Shaping a nanobody against an HscB co-chaperone

A tryptophan sits among glutamates and small, greasy side chains on a helical face of the target, the co-chaperone protein HscB homolog from Betaproteobacteria. Every structure and outcome described here is a computed prediction, with no affinity measurement behind it.

Target sequence: MEQEFVMQTMTHTNYFELFGLAPSYRIDMTLLENTFCRLQGELHPDRHASHSENERRMALQMSADVNDAYRTLRHPVSRAQCLIRLAGYAEAENSATVSPAFLTAQMEWREAIEEASAMQDIKVLEVLARRLRHKLTTQENELAAMLDEQGDFQAAALRMNELRFYEKLRNDIDDVIENMESTTSHGRV

Starting nanobody: QVQLVETGGGLVQTGGSLRLSCKASGRTSSAYYMGWFRQAPGKERDFVAKIYRTIGVATYADSVKGRFTISRDNASNMVYLLMNNLKPEDTAVYYCAALNKLLSGARLPEDYNYWGQGTQVTVSS

Predicted complex (target, then binder):
Amino acid sequence: MEQEFVMQTMTHTNYFELFGLAPSYRIDMTLLENTFCRLQGELHPDRHASHSENERRMALQMSADVNDAYRTLRHPVSRAQCLIRLAGYAEAENSATVSPAFLTAQMEWREAIEEASAMQDIKVLEVLARRLRHKLTTQENELAAMLDEQGDFQAAALRMNELRFYEKLRNDIDDVIENMESTTSHGRV
Amino acid sequence: QVQLVETGGGLVQTGGSLRLSCKASGRTSSAYYMGWFRQAPGKERDFVAKIYRTIGVATYADSVKGRFTISRDNASNMVYLLMNNLKPEDTAVYYCAALNKLLSGARLPEDYNYWGQGTQVTVSS
Repeated sequence: MEQEFVMQTMTHTNYFELFGLAPSYRIDMTLLENTFCRLQGELHPDRHASHSENERRMALQMSADVNDAYRTLRHPVSRAQCLIRLAGYAEAENSATVSPAFLTAQMEWREAIEEASAMQDIKVLEVLARRLRHKLTTQENELAAMLDEQGDFQAAALRMNELRFYEKLRNDIDDVIENMESTTSHGRV
Repeated sequence: QVQLVETGGGLVQTGGSLRLSCKASGRTSSAYYMGWFRQAPGKERDFVAKIYRTIGVATYADSVKGRFTISRDNASNMVYLLMNNLKPEDTAVYYCAALNKLLSGARLPEDYNYWGQGTQVTVSS
């Protein structure tokens, strides 16, 4: 009862408490993972096979809520978004204050990746990937400081939107490189 | 009138190094792309390197990869081309160029709006 009550109460307000974590950008990922596995084991349908239909339905709903919370907290951008919303700054996420310099950078990144891909220049793509990895690390450290140290949720919302863009670029570069390496290996064989 | 000024050309031995400089002023100081092209005697003007202003990423012609490095200093509005391990076939007039809009590729001379007067690089055997 106490655990079921807590889950029902916490599923729409504070995902961190569900996993025994303080609200923070930097969290113990091992504790998150271990707690997730334990909760899913406790909510597994086999543990509730002899229960009423209502009890089995509640266990399935709570398992889905635990999955949603886990997916939210394991990813940096969605974790940051959760923190910003918990602090009451959800409207800052829709800010139109993106600088002209950032917009220009977005266009330059996309063009550089597209050109390197079109030329099948894997060395340039690897340089882009390394530069982007450094940029992501810097952006995440600044976001963590804004959320965990400064409490600057307005600035954090803007930085989170920039981080989202750089994560998409990382995925795009990785996909391009993987396709080029697969095609080259396949063509040789 | 002329908003791009190249310096640093000269005569160098095979295997030597030179650094070209390009001072951008006026409209070219805020250009999205800065680049270098070269024109060997009797040849067309060929792409050498370009650099994005904001992200600072560089791309190169295949013939110069690993030997040449383009860089920029936005505070001084300077663009540089460090040329190492020079070969006789690198002998050409080198031109600084600027493009003040974003354009796919930006590797052709006709893509660029602004040009310097050029600086001669001669690599002896």

Residues are numbered sequentially along each chain, not by an antibody scheme. Each round mutates the nanobody that is best so far, called the reference, and is judged against it.

What comes of Y52L, T54I and G105D? In CDR2, Y52 lies against target E108, E111 and A112 and hydrogen-bonds to the A112 backbone, while T54 touches target A105 and bonds to E108. In CDR3, the G105 backbone bonds to target E111. The combination is predicted to be very harmful. No reliable pose emerges, and the blame cannot be divided among the mutations.

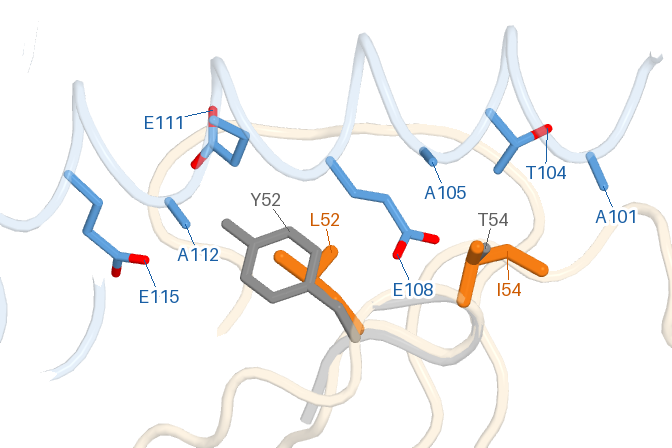
T54I and Y52L, with old side chains in gray and new ones in orange, beside target A105, E108, E111 and A112 in blue. These views use one predicted model apiece and draw its polar contacts as dashes; the text counts only contacts that most of the models share.

How do Y32S and Y52H fare? Y32, in CDR1, rests on target T104, and Y52 reaches the backbone of target A112. This pair is predicted to be severely harmful. The nanobody cannot be placed with confidence, perhaps because smaller side chains cover less of the helix.

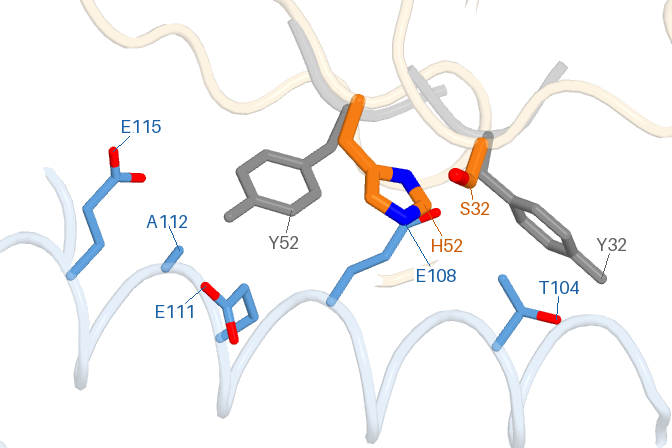
Y52H and Y32S, overlaid on the reference pose, near target T104, E108 and A112.

What about Y32R, Y52I and G105S? The tyrosines cover the target helix from T104 to A112, and the glycine bonds to target E111. The prediction is strongly harmful, with no dependable complex. Isoleucine has neither the ring nor the hydroxyl of Y52, which may contribute.

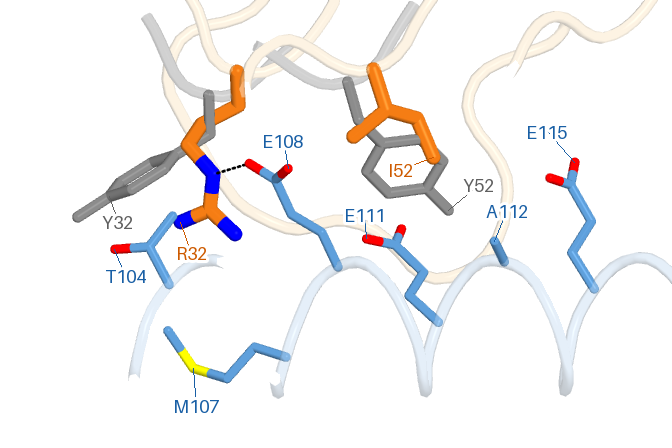
Y52I and Y32R beside target T104, M107, E108 and A112.

What happens when Y52H is paired with S104Y? Y52 lies over target E108, E111 and A112, whereas S104 in CDR3 only grazes E111. The mutations are predicted to be very harmful, leaving no settled pose. Suspicion falls on losing Y52, common to every round so far, though that change has not been isolated.

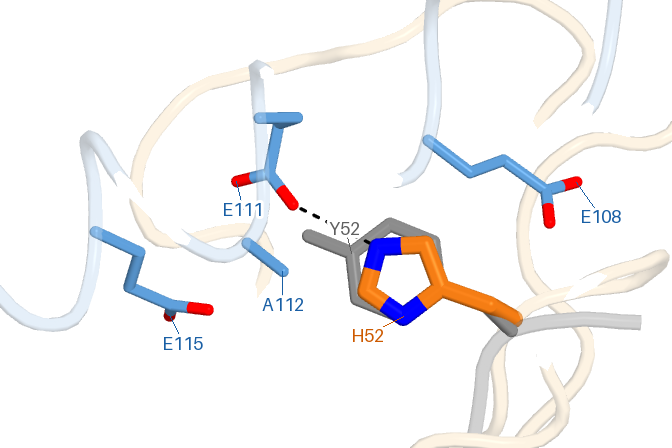
Y52H facing target E108, E111, A112 and E115.

How does the design respond to T54F, L103R and S104Y? T54 meets target A105 and E108, while nanobody L103 and S104 just brush target E111. The set is predicted to be highly harmful. No convincing pose remains, and since each side chain grows, crowding is one possible cause.

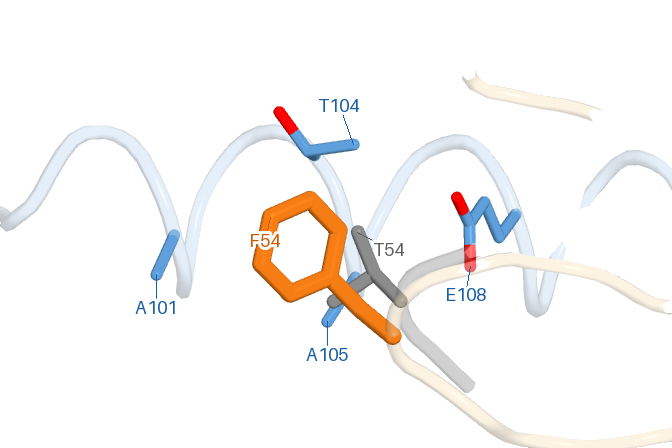
T54F near target A101, T104, A105 and E108.

What do T54L, S104E and R107Q do? T54 bonds to target E108, S104 skims target E111, and R107 in CDR3 forms a salt bridge with target E115. The predicted effect is severely harmful, and the placement becomes uncertain. A new glutamate may be repelled by this acidic helix.

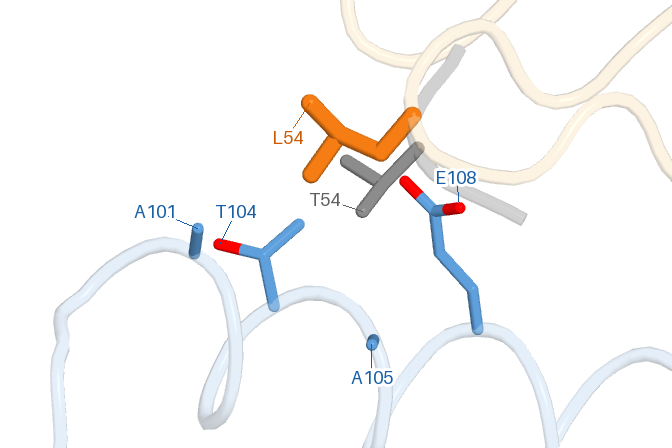
T54L, overlaid on the reference pose, near target T104, A105 and E108.

What follows from Y32F alone, which takes the hydroxyl off the ring resting on target T104? It is predicted to be helpful, and this design becomes the reference. F32 touches target M107 and E108 as well as T104. A fully nonpolar ring probably settles more easily against the methionine and the glutamate's carbon chain.

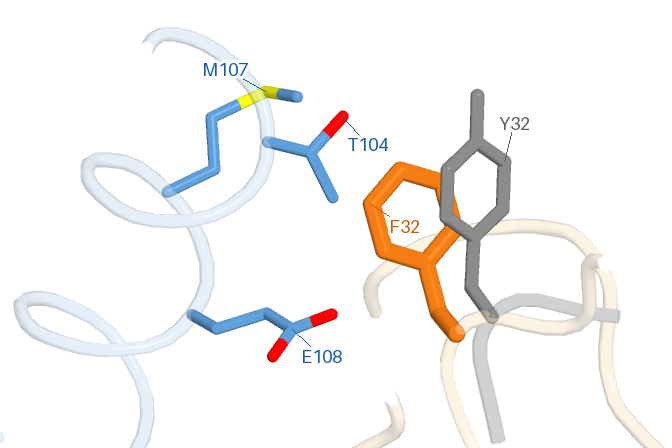
Y32F beside target T104, M107 and E108.

Where do I55R, L102W and S104T lead? I55 in CDR2 leans on target E108 and W109, and its backbone bonds to E108 and R131. L102 in CDR3 contacts target M107 and E111, which S104 also grazes. The trio is predicted to be very harmful, yielding no trustworthy pose. A charge beside the target's tryptophan, or extra bulk at nanobody position 102, could be responsible.

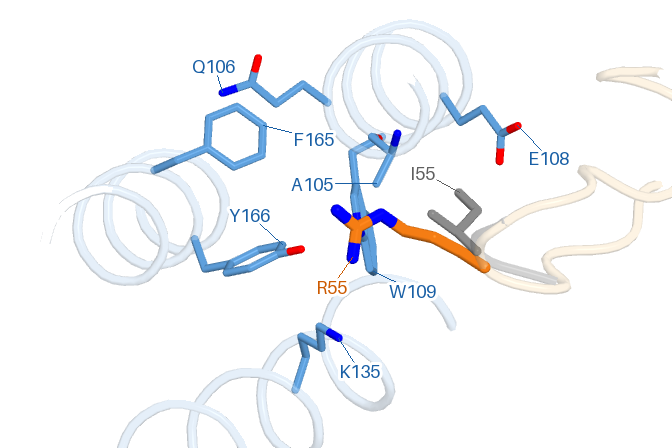
I55R, overlaid on the reference pose, near target E108, W109, K135 and F165.

And I55M with G105D? I55 sits against target E108 and W109, and the G105 backbone bonds to target E111. The pair is predicted to be strongly harmful. The complex is left unresolved; aspartate may suit the nearby glutamates poorly, or flexible methionine may fit less snugly than isoleucine.

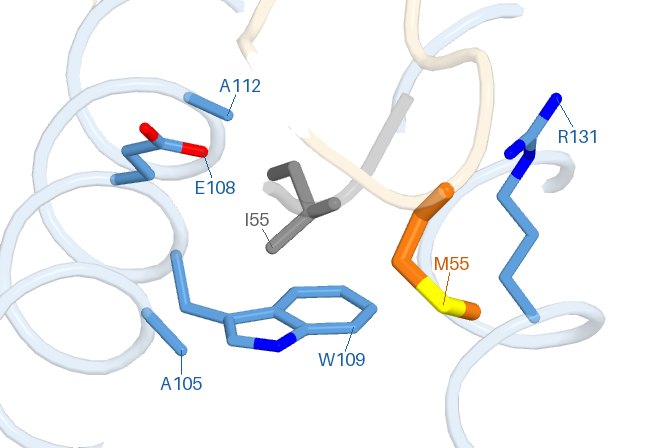
I55M, overlaid on the reference pose, near target E108, W109 and R131.

What is the effect of V57F and S104T? V57 in CDR2 touches target L128 and R131, while S104 hardly reaches target E111. Together they are predicted to be helpful, and both enter the reference. F57 extends its contacts to target A112, V124 and V127. Nanobody T104 hydrogen-bonds to target E111 through backbone and side chain and touches E114, although G105 loses its bond to E111. Better filling of a hydrophobic patch, the new bonds, or both may explain the gain.

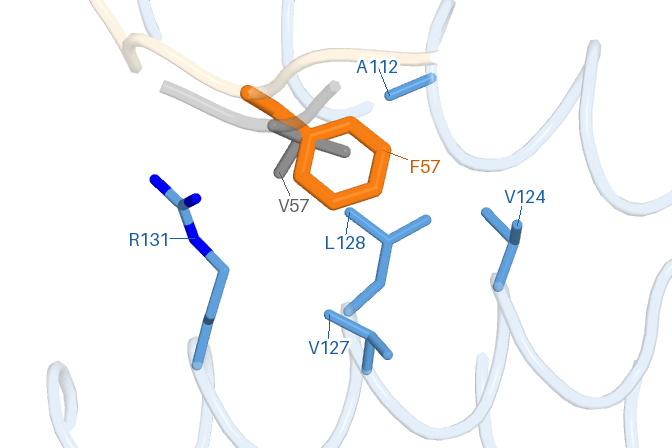
V57F among target A112, V124, V127, L128 and R131.

How do L103Y and G105I turn out? These CDR3 residues make only glancing contact with target E111 and E115, respectively. The change is predicted to be harmless but about neutral, so the reference stays. Y103 remains marginal, while I105 gains a backbone bond to target E115 and touches M119. The contacts do not explain why no benefit follows.

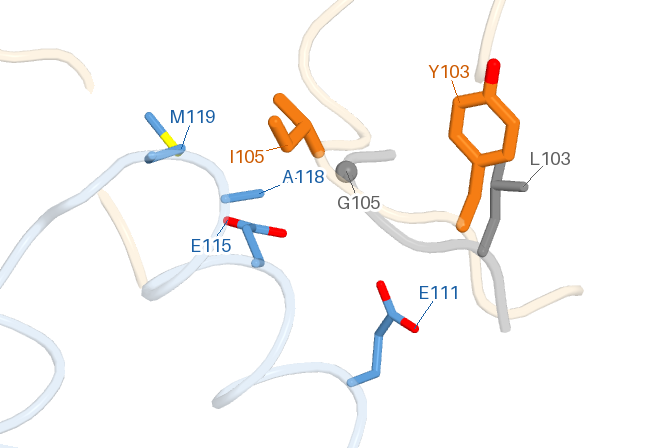
G105I and L103Y near target E111, E115, A118 and M119.

What if F32Y returns the hydroxyl to the ring lying on target T104? This single mutation is predicted to be very harmful, and no reliable pose is found. Burying a hydroxyl may be costly here, but the starting design accommodated it, so the size of the drop is unexplained.

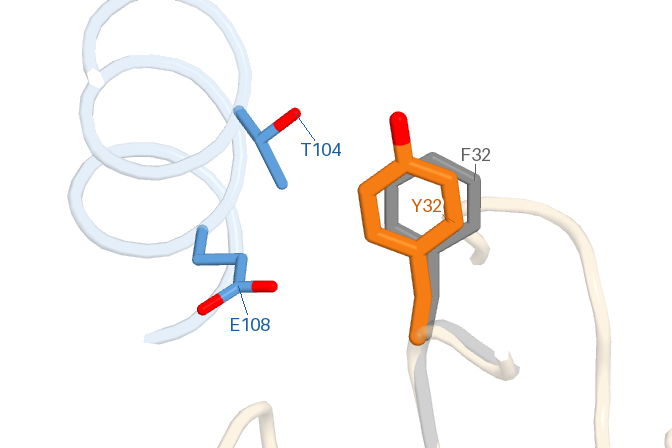
F32Y, overlaid on the reference pose, beside target T104 and E108.

What results from Y52R, T54V and R107Y? Y52 and T54 hydrogen-bond to target A112 and E108, respectively, and R107 pairs with target E115 and touches M119. The outcome is predicted to be severely harmful, with no clear placement. Even among glutamates, arginine may be a poor substitute for the flat ring of Y52.

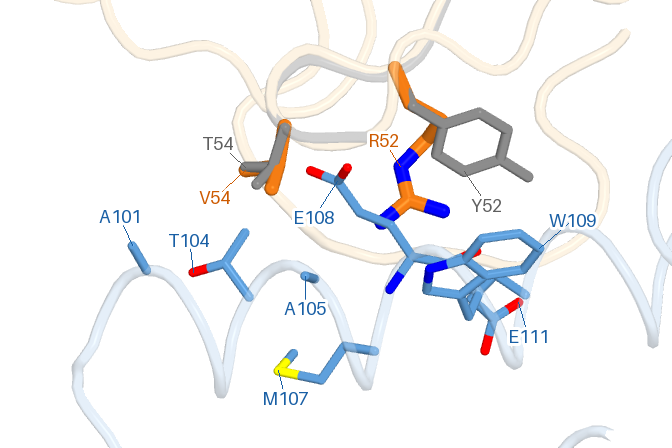
Y52R and T54V, overlaid on the reference pose, near target A105, E108, W109 and E111.

How about F57L, T59H and L102Y? F57 covers the patch around target V124 and L128, T59 in CDR2 skims target E115, and L102 meets target M107 and E111. These mutations are predicted to be highly harmful. The pose becomes doubtful, possibly because leucine underfills the patch or tyrosine crowds the helix.

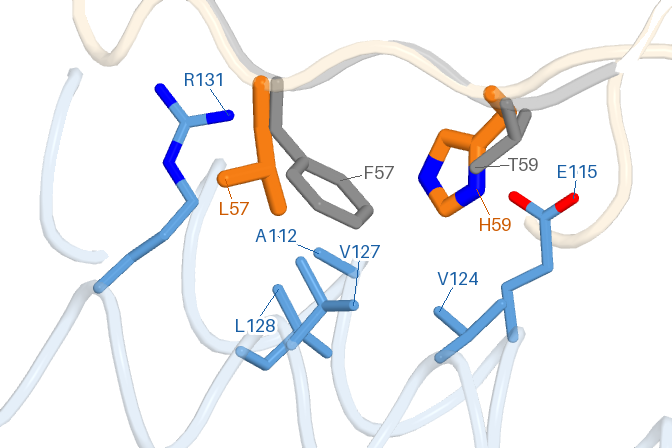
F57L and T59H near target E115, V124, L128 and R131.

What do F32G, T59L and T104E bring? F32 rests on target T104, T59 brushes target E115, and the nanobody's own T104 bonds to target E111 and touches E114. The prediction is strongly harmful, without a credible complex. Removing the ring and placing an acid among acids are both plausible causes.

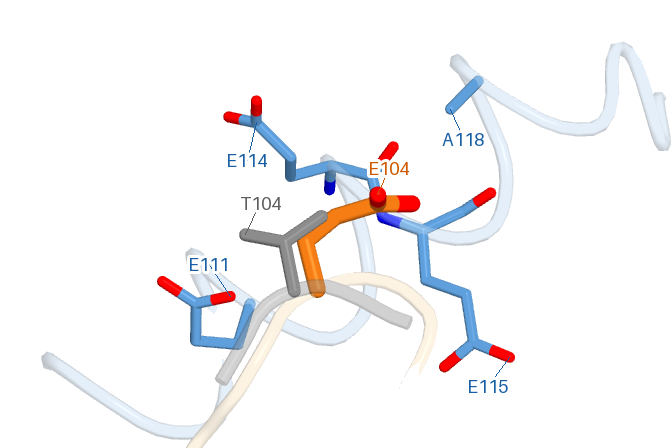
Nanobody T104E, overlaid on the reference pose, near target E111, E114 and E115.

How do Y52N, I55W and L102N play out? The old side chains line the target helix, Y52 at A112, I55 at W109 and L102 at M107. Replacing them is predicted to be very harmful. No firm pose survives, perhaps because the asparagines give up nonpolar packing while tryptophan needs more room.

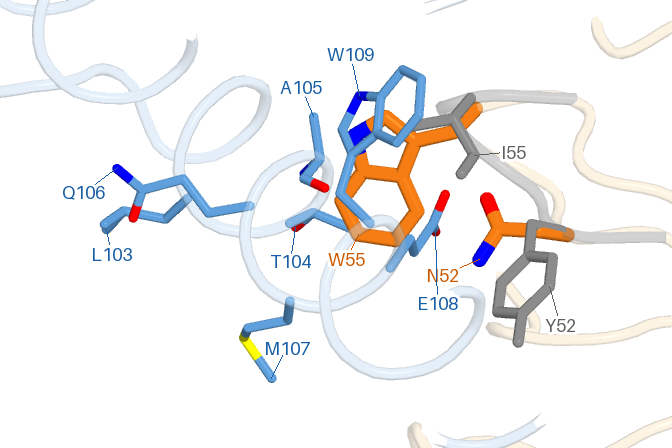
I55W and Y52N, overlaid on the reference pose, near target A105, M107, E108 and W109.

What comes of T54I, L103V and R107H? T54 touches target A105 and bonds to E108, nanobody L103 grazes target E111, and R107 bridges to target E115 and touches M119. The set is predicted to be helpful and becomes the reference. I54 keeps the backbone bond to target E108 and lies against target T104, A105 and E108, while the backbone of nanobody R53 gains a bond to E108. V103 stays peripheral, H107 makes no lasting contact, and framework K65 loses its salt bridge to target D121. Broader packing at position 54 may outweigh the losses, though no mutation is tested separately. T54I also appeared in the first round, which suggests the trouble there lay with its companions or the earlier background.

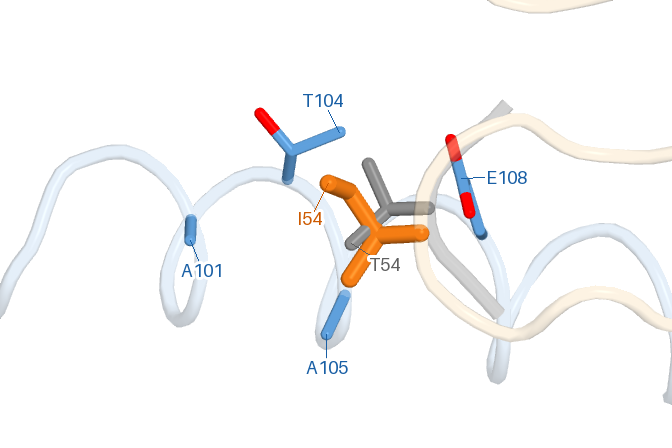
T54I beside target A101, T104, A105 and E108.

What does Y52M do alone, replacing the ring that covers target E108, E111 and A112 and bonds to the A112 backbone? It is predicted to be harmful and is not kept. M52 touches the same residues but lacks the hydrogen bond. Elsewhere F57 loses target V127, while L102 reaches target E108 and H107 bonds to target E115. Tyrosine probably supplies an anchoring bond and a rigid shape that methionine cannot match.

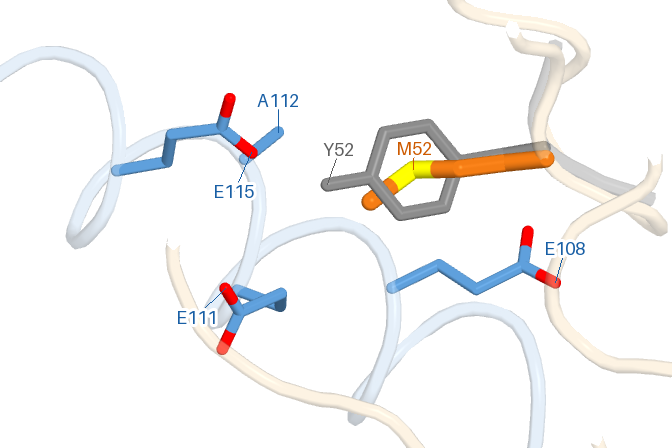
Y52M facing target E108, E111, A112 and E115.

The best design overall carries Y32F, T54I, V57F, L103V, S104T and R107H. It is predicted to be far better than the start, and its interface is modelled with moderate confidence.

Final nanobody: QVQLVETGGGLVQTGGSLRLSCKASGRTSSAFYMGWFRQAPGKERDFVAKIYRIIGFATYADSVKGRFTISRDNASNMVYLLMNNLKPEDTAVYYCAALNKLVTGAHLPEDYNYWGQGTQVTVSS

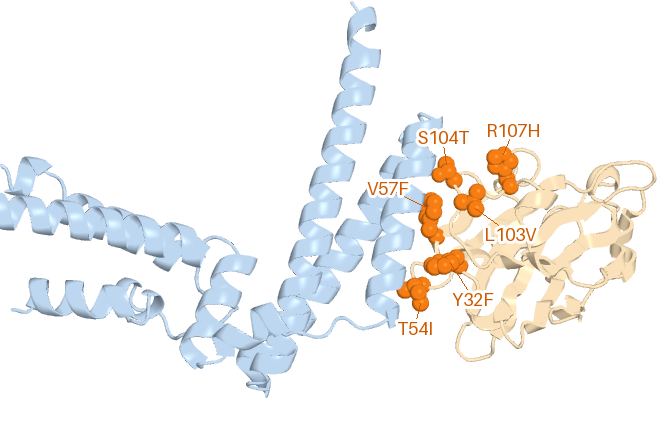
The final complex, with the target in pale blue, the nanobody in pale orange and the side chains that differ from the start as orange spheres.

What, then, does this target want from a binder? The predictions favor an interface carried largely by CDR2: tyrosine at 52 to reach the backbone of target A112, isoleucines at 54 and 55 along target A105, E108 and W109, and phenylalanine at 57 over target V124, V127 and L128. The loop's backbone bonds to target E108 and R131, and its K50, never varied, pairs with target E115. Outside CDR2, they favor phenylalanine over tyrosine at 32, leucine at 102 against target M107, and a small hydrogen-bond donor, threonine, at 104 facing target E111. Only the preferences at 32 and 52 rest on single mutations.

Nanobody positions 103, 105 and 107 accept some changes, and the salt bridges from K65 and R107 appear dispensable. The predictions argue against replacing Y52 or F32 and, less directly, against disturbing I55 or L102 or adding acidic side chains at 104 and 105, next to the target's glutamates.